The target is a DUF1904 domain-containing protein from Entomoplasmatales, and the binder is a nanobody.

Target sequence: MPIIKFSGVTQQRVEEYAKKIDEIAELIVAKSENIMFIYEGSKIYPIKDGQSSIYISVEWMSRVDKEQLLTNHLVNFFKNDSDKVGVFFTDMNNKWYMNGNKIG
Starting nanobody sequence: QVQLVETGGGLVQTGGSLRLSCKASGRTSSIVYVGWFRQAPGKERDFVAKIIWKGSFTTYADSVKGRFTISRDNASNMVYLLMNNLKPEDTAVYYCAAEDETSVFGIDPEDFNYWGQGTQVTVSS

A model of the two together, with the target as the first chain:
């Protein structure tokens, strides 16, 4: 169940990205209903030359062969919002619980 | 590394239909999107449609939405463009194009890594 968290961007831009959910699901071999998009409402420092970084955290049951595909998709969308778009992947490693039950 | 070959172009009357075909060969496992562009005389190449190579998600230019359908045959490495209700302004050379894993997955010609040679579609009044 991919969880994609966005820092350093506006809520509107996250909402626009989330409309691509069906495309993203096919790219990374996931079901659309299993993807979460989280807007974090944060500012990233330092700000240099009038720009801050964008930080995107992906927590999932790892798909190492899909990391570059999702990274490219994210960077293409946000490249005009900042020239520094960071994407970081974390394996859930079977530590994901939903309503008290371990689900992966 | 990837070769794309278009077929199915020709002359058709206004209101008619054509189906273009694109055969992909070579290192097709690296392809992520396949689609179509068109170039009318004296104009730039314009995006028409694309589909995820191993999926069903499609993207269309507004000018062709509802009239053109892109599809893929999973078994044959073929991508099709069914063009219905053709108009004189659809007259162009149609190019098959592909984006691989190094692409940024946009809809500009510069985003596409591989190109076919093109097939002429002419829509008469």
């Amino acid at each position: 169940m991919p969880i994609i968290k966005f820092s350093g961007v506006t809520q509107q831009r996250v909402e626009e990205y989330a409309k691509k959910i069906d495309e993203i699901a096919e790219l990374i071999v996931a079901k659309s209903e299993n993807i979460m998009f989280i807007y974090e409402g944060s500012k990233i420092y330092p700000i240099k030359d009038g720009q801050s970084s964008i930080y995107i955290s992906v927590e999932w049951m790892s798909r190492v062969d899909k990391e570059q595909l999702l990274t490219n998709h994210l960077v293409n969308f946000f490249k005009n919002d900042s020239d520094k778009v960071g994407v970081f992947f974390t394996d859930m490693n079977n530590k994901w619980y939903m309503n008290g039950n371990k689900i992966g | 590394q990837v070769q794309l070959v278009e077929t199915g172009g020709g002359l058709v009357q206004t209101g008619g239909s054509l189906r273009l075909s694109c055969k992909a060969s070579g290192r097709t496992s690296s392809i992520v999107y396949v689609g179509w562009f068109r170039q009318a005389p004296g104009k730039e190449r314009d995006f028409v449609a694309k589909i995820i190579w191993k999926g069903s998600f499609t993207t269309y230019a507004d000018s062709v939405k509802g009239r053109f359908t892109i599809s893929r045959d999973n078994a044959s490495n073929m991508v099709y463009l069914l063009m219905n209700n053709l108009k004189p302004e659809d007259t162009a050379v149609y190019y098959c194009a592909a984006e691989d894993e190094t692409s940024v997955f946009g809809i500009d010609p510069e985003d596409f890594n591989y190109w076919g040679q093109g097939t002429q579609v002419t829509v008469s009044s």

Every structure and every binding effect described here is computed, not measured in a laboratory.

The first mutant carries V104I. Residues are counted straight along each chain, not by an antibody numbering scheme. Val104 sits in CDR3 of the nanobody, where its small greasy side chain rests against Asn76 of the target. Swapping in V104I is predicted to leave the nanobody a stronger binder of the target than the starting design. In the model, Ile104 keeps the contact with the target's Asn76 and also reaches its Lys79. Isoleucine is one carbon larger than valine, so a likely reason is that it covers a little more of the target's surface without changing the character of the contact. V104I is carried forward into the parent sequence.

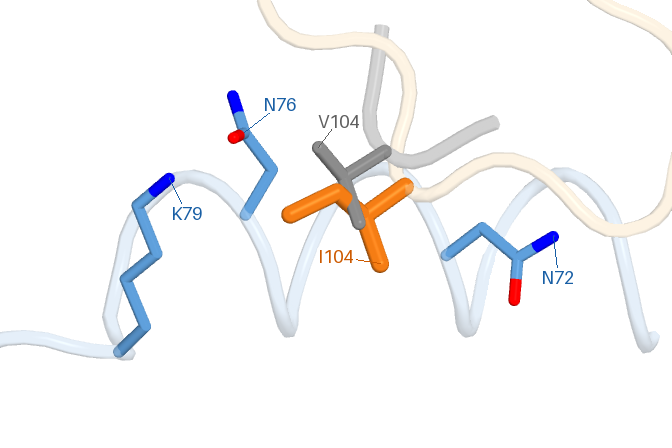
V104I in close-up, with the old side chain in gray, the new one in orange and target residues Asn72, Asn76 and Lys79 in blue. Throughout, dashed lines are the polar contacts of just the one model drawn; some don't hold up in repeat predictions, and the text doesn't count them.

The second mutant adds G106S to that parent sequence. Gly106 is also in CDR3, two positions after Ile104. Having no side chain, it makes only a glancing contact with the target's Asn76. What is modeled here is a single added hydroxymethyl group, and it appears to impair predicted binding severely. The model no longer settles on a dependable pose, so there are no new contacts to read. A plausible inference is that this spot has little room for even a small side chain. The parent sequence stays as it was.

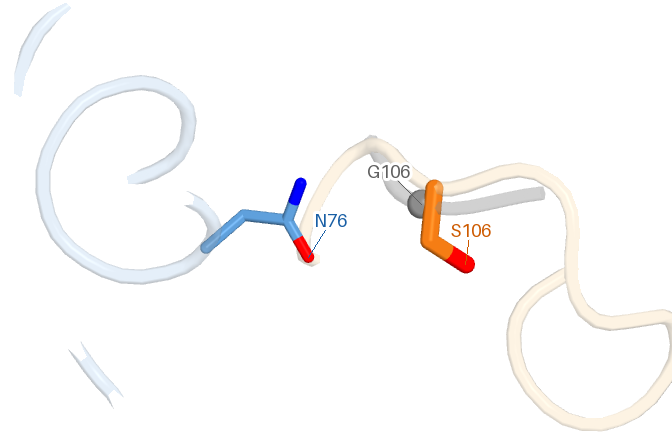
G106S in close-up, beside target residue Asn76.

The next mutant makes two substitutions in CDR3, I104L and G106Y. In the parent sequence, Ile104 lies against the target's Asn76 and Lys79, while Gly106 only grazes Asn76. The double mutant's predicted binding falls far below that of the parent sequence. Again the model offers no reliable placement, and neither new side chain can be assigned a contact. Tyrosine is far bulkier than glycine, so crowding at position 106 is a reasonable suspicion. Because the two changes arrive together, though, the mutant doesn't show whether leucine at 104 does any harm. Neither is kept.

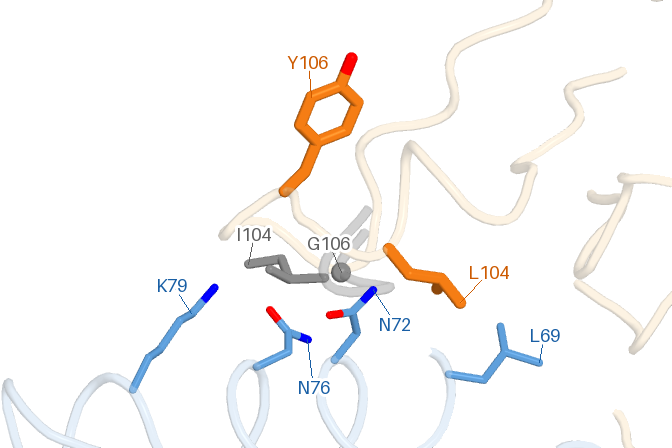
I104L and G106Y in close-up, with target residues Leu69, Asn72, Asn76 and Lys79.

Attention moves to CDR2 with F57Y. The aromatic ring of Phe57 lies against the target's Asp22 and Glu23, and the backbone of the same residue hydrogen-bonds to the target's Glu26. Looking at F57Y, the predicted binding verdict is neutral: the mutant ranks about level with the parent sequence. Tyr57 repeats all of those contacts. Tyrosine is phenylalanine with a hydroxyl group added, so the likely explanation is that the ring does the work and the extra polar group adds nothing that matters here. With no gain predicted, the parent sequence keeps Phe57.

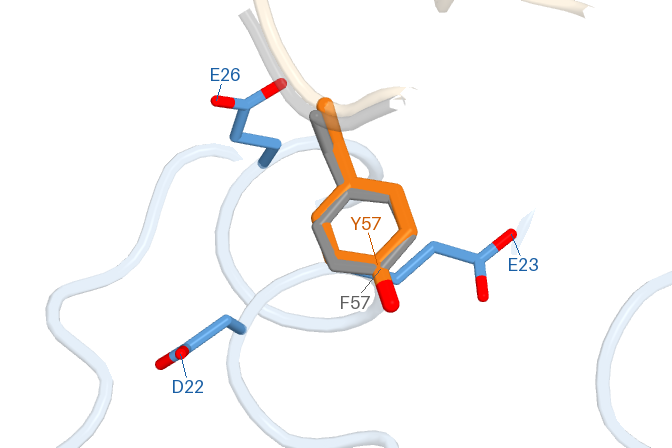
F57Y in close-up, with target residues Asp22, Glu23 and Glu26.

The following mutant returns to CDR3 with two substitutions, E101S and D111Y. The backbone of Glu101 hydrogen-bonds to the target's Asn72, whereas Asp111 has no lasting contact with the target. Together, E101S and D111Y leave the nanobody a stronger binder by prediction. Ser101 retains the backbone hydrogen bond to Asn72, and Tyr111 now lies against the target's Lys79. The new tyrosine contact may contribute, and so may the removal of two negative charges from the loop, but the pair can't be split into separate shares of credit. Both substitutions join V104I in the parent sequence.

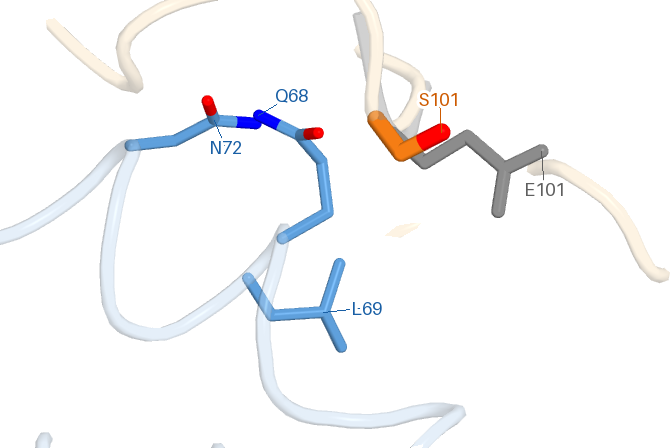
E101S in close-up, with target residues Gln68, Leu69 and Asn72.

F57Y now appears again, this time in the updated parent sequence. Phe57 still lies against the target's Asp22 and Glu23, with its backbone hydrogen-bonded to Glu26. The predicted affinity flag for this mutant reads flat, about the same as its parent. Tyr57 reproduces the contacts of Phe57 once more. The changes in CDR3 don't alter the earlier reading: either aromatic ring seems to suit this part of the target. Phe57 stays in the parent sequence.

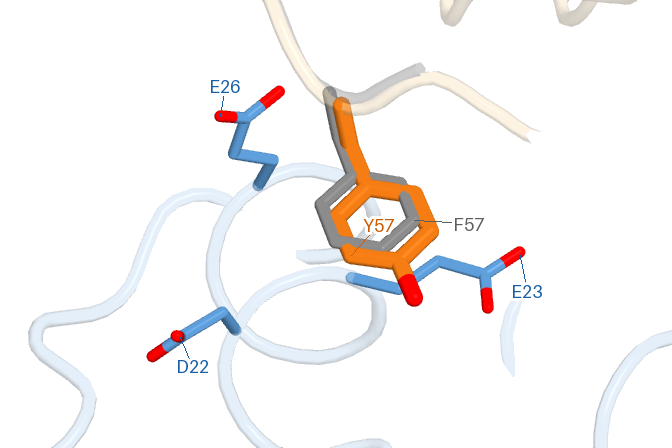
F57Y in close-up in the updated parent sequence, with target residues Asp22, Glu23 and Glu26.

The next mutant pairs F57R in CDR2 with G106Y in CDR3. Phe57 has the contacts just described, and Gly106 still only brushes the target's Asn76. Swapping in both is predicted to leave the nanobody a much weaker binder of the target. No trustworthy pose emerges, so any contacts of Arg57 and Tyr106 remain unknown. On charge alone, arginine might seem a good match for the target's acidic Asp22 and Glu23, yet it gives up the aromatic ring. G106Y could also account for some or all of the loss, so this mutant can't settle the case of arginine. The parent sequence is unchanged.

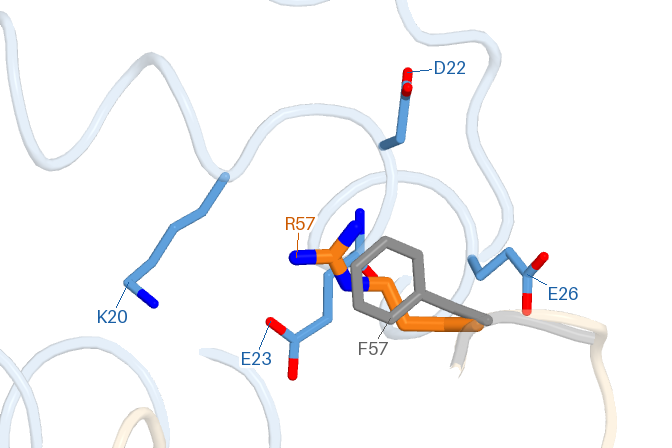
F57R laid onto the parent's pose, with target residues Lys20, Asp22, Glu23 and Glu26.

G106E is the only substitution in the next mutant. The residue it replaces, Gly106, has no side chain and makes just a marginal contact with the target's Asn76. What is modeled is a long, negatively charged side chain at this position, and it appears to impair predicted binding by a wide margin. The model again fails to give a pose worth interpreting. The target's Lys79 is nearby and carries the opposite charge, but any attraction to it evidently doesn't rescue the predicted result. Since the small, uncharged serine also fares far worse here, the added side chain itself is a likelier problem than its charge. Glycine stays.

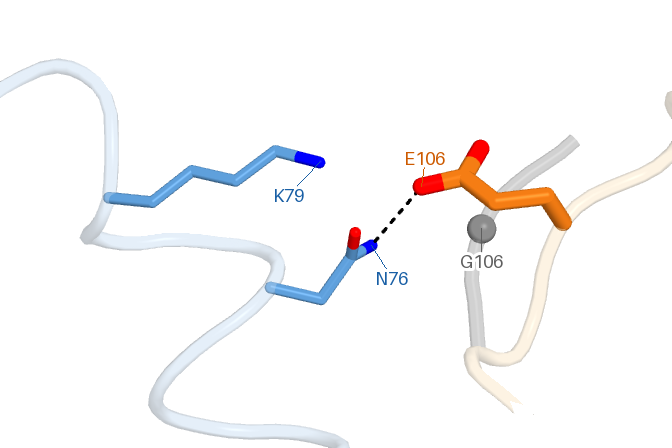
G106E in close-up, with target residues Asn76 and Lys79.

A second glycine comes next, in CDR2, with G55D. Gly55 lies just before Ser56 and makes only slight contact with the target's Glu26. The G55D mutant's predicted binding falls far short of the parent sequence. There is no dependable pose from which to read new contacts. Aspartate is negatively charged, as is the target's Glu26, so repulsion between like charges is a reasonable inference, although the added bulk could matter too. The parent sequence keeps Gly55.

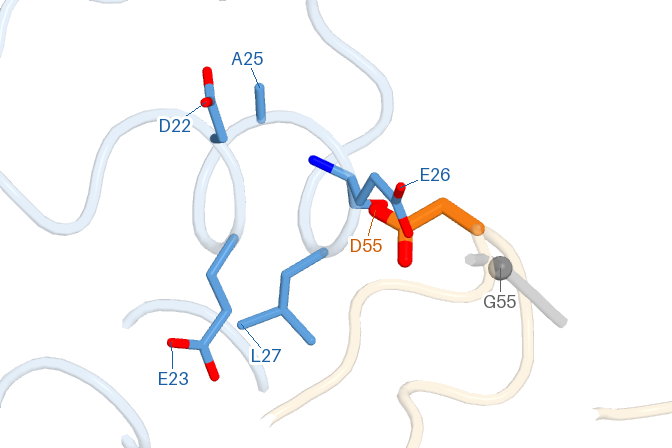
G55D laid onto the parent's pose, with target residues Asp22, Glu23, Ala25, Glu26 and Leu27.

The next mutant carries F105P. Phe105 sits in the middle of the CDR3 contact region, and its ring rests on four target residues: Leu27, Leu69, Asn72 and His73. Looking at F105P, the predicted binding verdict is strongly unfavorable. The model can't place this mutant with confidence. Proline is smaller than phenylalanine and has no aromatic ring, so it probably can't cover the same greasy patch around Leu27 and Leu69. Its rigid backbone may also disturb the loop. Phe105 remains in the parent sequence.

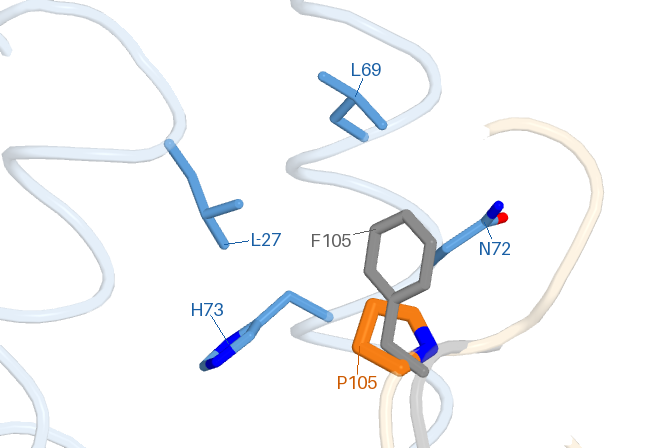
F105P in close-up, with target residues Leu27, Leu69, Asn72 and His73.

F57L brings the focus back to CDR2. As before, Phe57 covers the target's Asp22 and Glu23 while its backbone hydrogen-bonds to Glu26. F57L leaves the nanobody a far weaker binder in the prediction. No firm pose is available to show what Leu57 touches. Leucine is greasy like phenylalanine but lacks the flat aromatic ring. Set beside the neutral results for tyrosine, this suggests that position 57 needs an aromatic side chain and not merely a hydrophobic one. The parent sequence still has Phe57.

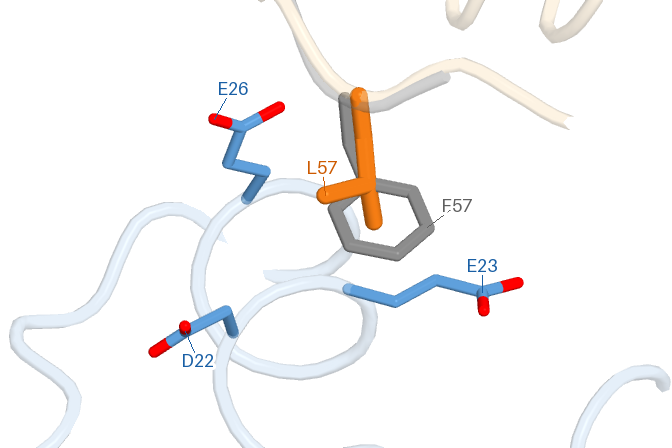
F57L in close-up, with target residues Asp22, Glu23 and Glu26.

The next mutant carries E99Q, near the start of CDR3. Glu99 has no lasting contact with the target. The predicted affinity flag for E99Q reads up, a plain improvement over the parent sequence. Gln99 doesn't touch the target steadily either. What does change is farther along the loop, where the backbone of Gly106 now hydrogen-bonds to the target's Asn76. The substitution removes a negative charge while keeping nearly the same size and shape, but the contacts don't show how that would lead to the new bond or the better prediction. E99Q enters the parent sequence, alongside V104I, E101S and D111Y.

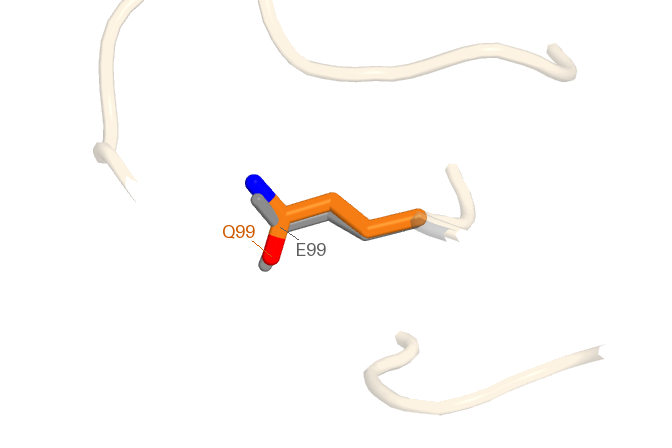
E99Q in close-up, a position with no target residue near enough to be drawn.

Now S56Y in CDR2 and S101D in CDR3 are made together. Ser56 hydrogen-bonds to the target's Glu26 twice over, once through its backbone and once through its side chain. Ser101 uses its backbone to hydrogen-bond to the target's Asn72. Swapping in S56Y and S101D is predicted to leave the nanobody a much weaker binder of the target. Tyr56 keeps only the backbone bond to Glu26, and Asp101 keeps its backbone bond to Asn72. Elsewhere, the nanobody's Val32 no longer rests on the target's Leu69, and the backbone of Phe105 loses its hydrogen bond to Asn76. Losing the serine side chain's bond may hurt, but the mutant doesn't separate the two substitutions. Both are dropped.

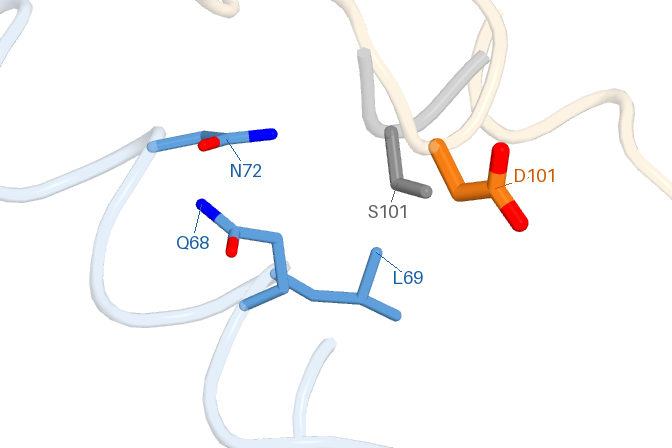
S101D in close-up from the mutant that also carries S56Y, with target residues Gln68, Leu69 and Asn72.

The next pair is I52V in CDR2 and I104F in CDR3. Ile52 lies against the target's Glu26, and Ile104 now rests on the target's Val75 and Asn76. What is modeled is one smaller side chain and one larger one, and the combination appears to impair predicted binding badly. Val52 scarcely reaches Glu26. Phe104 touches Val75 and Asn76 and gains Lys79, yet the neighboring Phe105 loses its backbone hydrogen bond to Asn76. One reading is that gaining a contact at 104 doesn't make up for what is lost around it, but the blame can't be divided between the two substitutions. The parent sequence keeps both isoleucines.

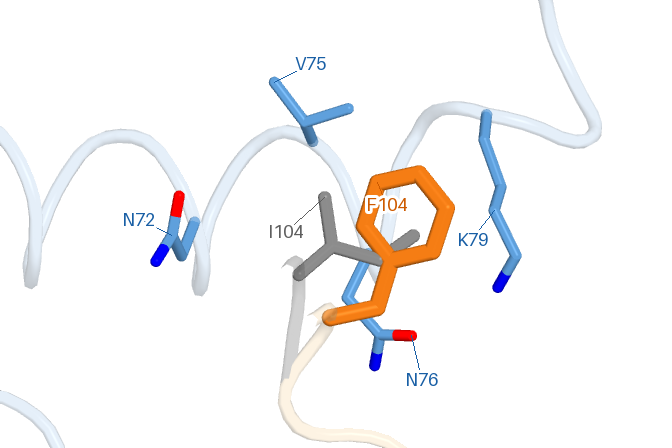
I104F in close-up, with target residues Asn72, Val75, Asn76 and Lys79.

S56D follows as a single substitution. Ser56 holds the target's Glu26 through both its backbone and its side chain. The S56D mutant falls far behind the parent sequence in predicted binding. The whole pose shifts, Asp56 ends up with no stable contact to the target, and the backbone bond from Phe105 to Asn76 disappears as well. Aspartate places a negative charge where serine had met the negatively charged Glu26, so repulsion is the likely cause. Ser56 stays.

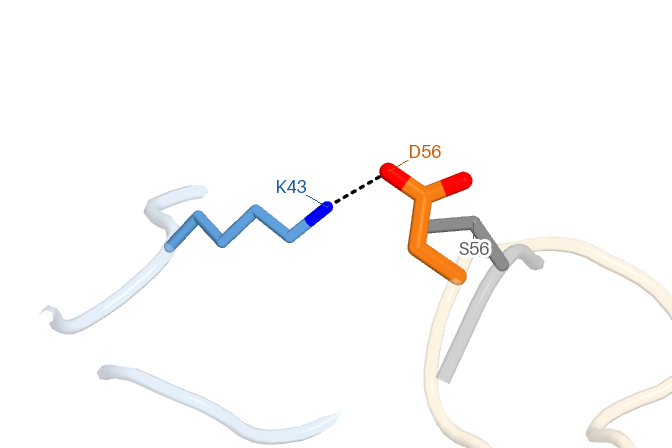
S56D in its new pose with the old binder laid over it, near target residue Lys43.

The next mutant carries F105M. In the current parent sequence, Phe105 rests on the target's Leu27, Leu69, Asn72 and His73, and its backbone hydrogen-bonds to Asn76. Looking at F105M, the predicted binding verdict is again strongly unfavorable. Met105 keeps the backbone bond and most of the side-chain contacts but loses Leu27. Around it, Ile52 gains Leu27 and Tyr111 gains a hydrogen bond to Lys79, while Ile104 loses Val75 and Gly106 loses its backbone bond to Asn76. Methionine is hydrophobic but not aromatic, so it may be a poorer filler for this patch, even with several contacts preserved. The parent sequence keeps Phe105.

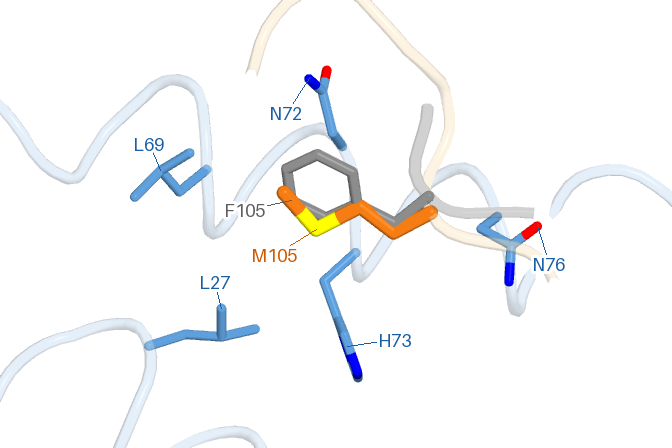
F105M in close-up, with target residues Leu27, Leu69, Asn72, His73 and Asn76.

S56M and S101D form the next double mutant. Ser56 makes its backbone and side-chain hydrogen bonds to the target's Glu26, and the backbone of Ser101 bonds to Asn72. Together, S56M and S101D leave the nanobody a much weaker binder by prediction. Met56 retains the backbone bond but can't replace the one made by the serine side chain. Asp101 still has its backbone bond to Asn72, and Val32 loses its contact with Leu69. The missing polar contact at 56 is a possible reason, though S101D is present here too and the two remain entangled. Neither is carried forward.

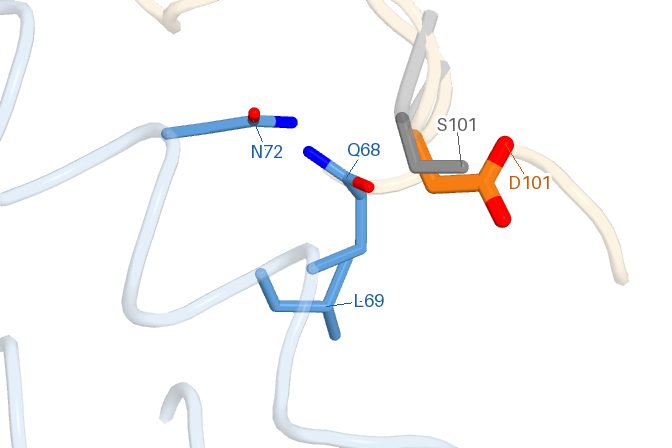
S101D in close-up from the mutant that also carries S56M, with target residues Gln68, Leu69 and Asn72.

The next mutant combines S56A in CDR2 with F105S in CDR3. It changes the serine that bonds to the target's Glu26 and the phenylalanine that covers Leu27, Leu69, Asn72 and His73. The predicted affinity flag for the pair reads down, a plain loss relative to the parent sequence. Ala56 keeps the backbone bond to Glu26 but has no hydroxyl group for the second one. Ser105 touches only His73 with its side chain and forms a backbone-to-backbone hydrogen bond with Asn72, while Ile52 picks up Leu27. Serine is too small and polar to cover the greasy patch as phenylalanine does, which probably contributes, but the share due to each substitution is unknown. The parent sequence is unchanged.

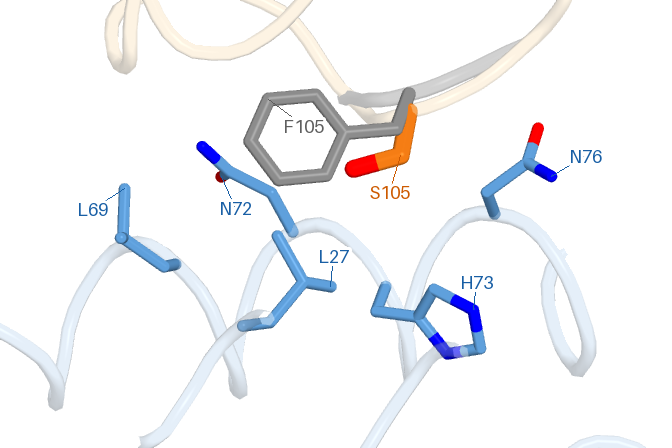
F105S in close-up, with target residues Leu27, Leu69, Asn72, His73 and Asn76.

S101D now appears by itself. Ser101 hydrogen-bonds through its backbone to the target's Asn72. Swapping in S101D alone is predicted to leave the nanobody a far weaker binder of the target. The backbone bond to Asn72 is still there, so the listed contacts don't explain the size of the drop. The new negative charge is the obvious suspect, but that is only an inference. The result also informs the two earlier pairs: S101D is enough by itself to produce a large predicted loss, so those mutants say little about tyrosine or methionine at position 56. Ser101 stays.

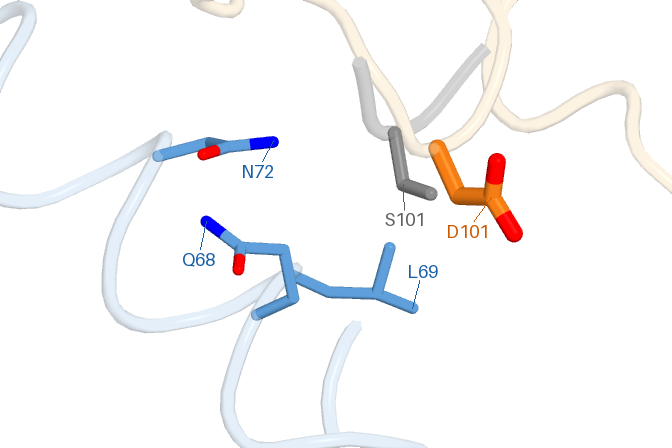
S101D in close-up as a single substitution, with target residues Gln68, Leu69 and Asn72.

The best design overall is therefore the parent sequence that carries V104I, E101S, D111Y and E99Q. It is predicted to bind far more strongly than the starting nanobody.

Final nanobody sequence: QVQLVETGGGLVQTGGSLRLSCKASGRTSSIVYVGWFRQAPGKERDFVAKIIWKGSFTTYADSVKGRFTISRDNASNMVYLLMNNLKPEDTAVYYCAAQDSTSIFGIDPEYFNYWGQGTQVTVSS

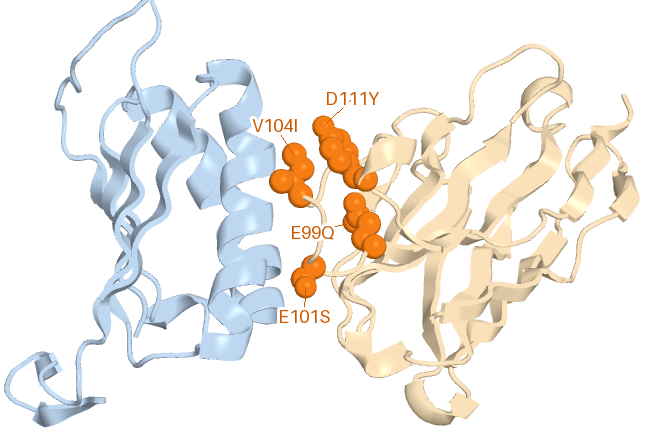
The whole final complex, with the target in pale blue, the nanobody in pale orange and the side chains that differ from the start shown as orange spheres.

What this target wants, as far as the predictions show, is a binder that bridges two helical stretches, one around Asp22 to Leu27 and the other around Gln68 to Lys79. At the center, position 105 favors phenylalanine, whose ring covers Leu27, Leu69, Asn72 and His73. Proline and methionine are each predicted to be far worse there, and serine appears only in a weaker pair. Position 57 favors an aromatic ring beside Asp22 and Glu23: phenylalanine and tyrosine are predicted to be equivalent, leucine is much worse, and arginine is untested on its own.

Position 56 favors a small polar serine that can hydrogen-bond to Glu26. Aspartate is strongly disfavored, while alanine, tyrosine and methionine were tried only alongside other changes. Position 104 favors a medium-sized hydrophobic side chain, with isoleucine predicted to be better than valine; leucine and phenylalanine remain unresolved for the same reason. Position 52 has isoleucine against Glu26, and the valine result there is likewise tied to a second change.

Glycine is favored at 106, where serine and glutamate are each predicted to cost a great deal, and at 55, where aspartate does. Added negative charge is a recurring hazard, with large predicted losses at 55, 56, 101 and 106, although at 106 bulk seems the better explanation. The gain from E99Q fits the same pattern, without contacts to explain it. Serine at 101 and tyrosine at 111 improve the prediction as a pair, so their separate values are open, and the tyrosine's contact with Lys79 isn't a steady feature of the final model. The predictions favor keeping the two aromatic rings, the serine at 56 and the bare glycines, and making small, shape-preserving changes around them.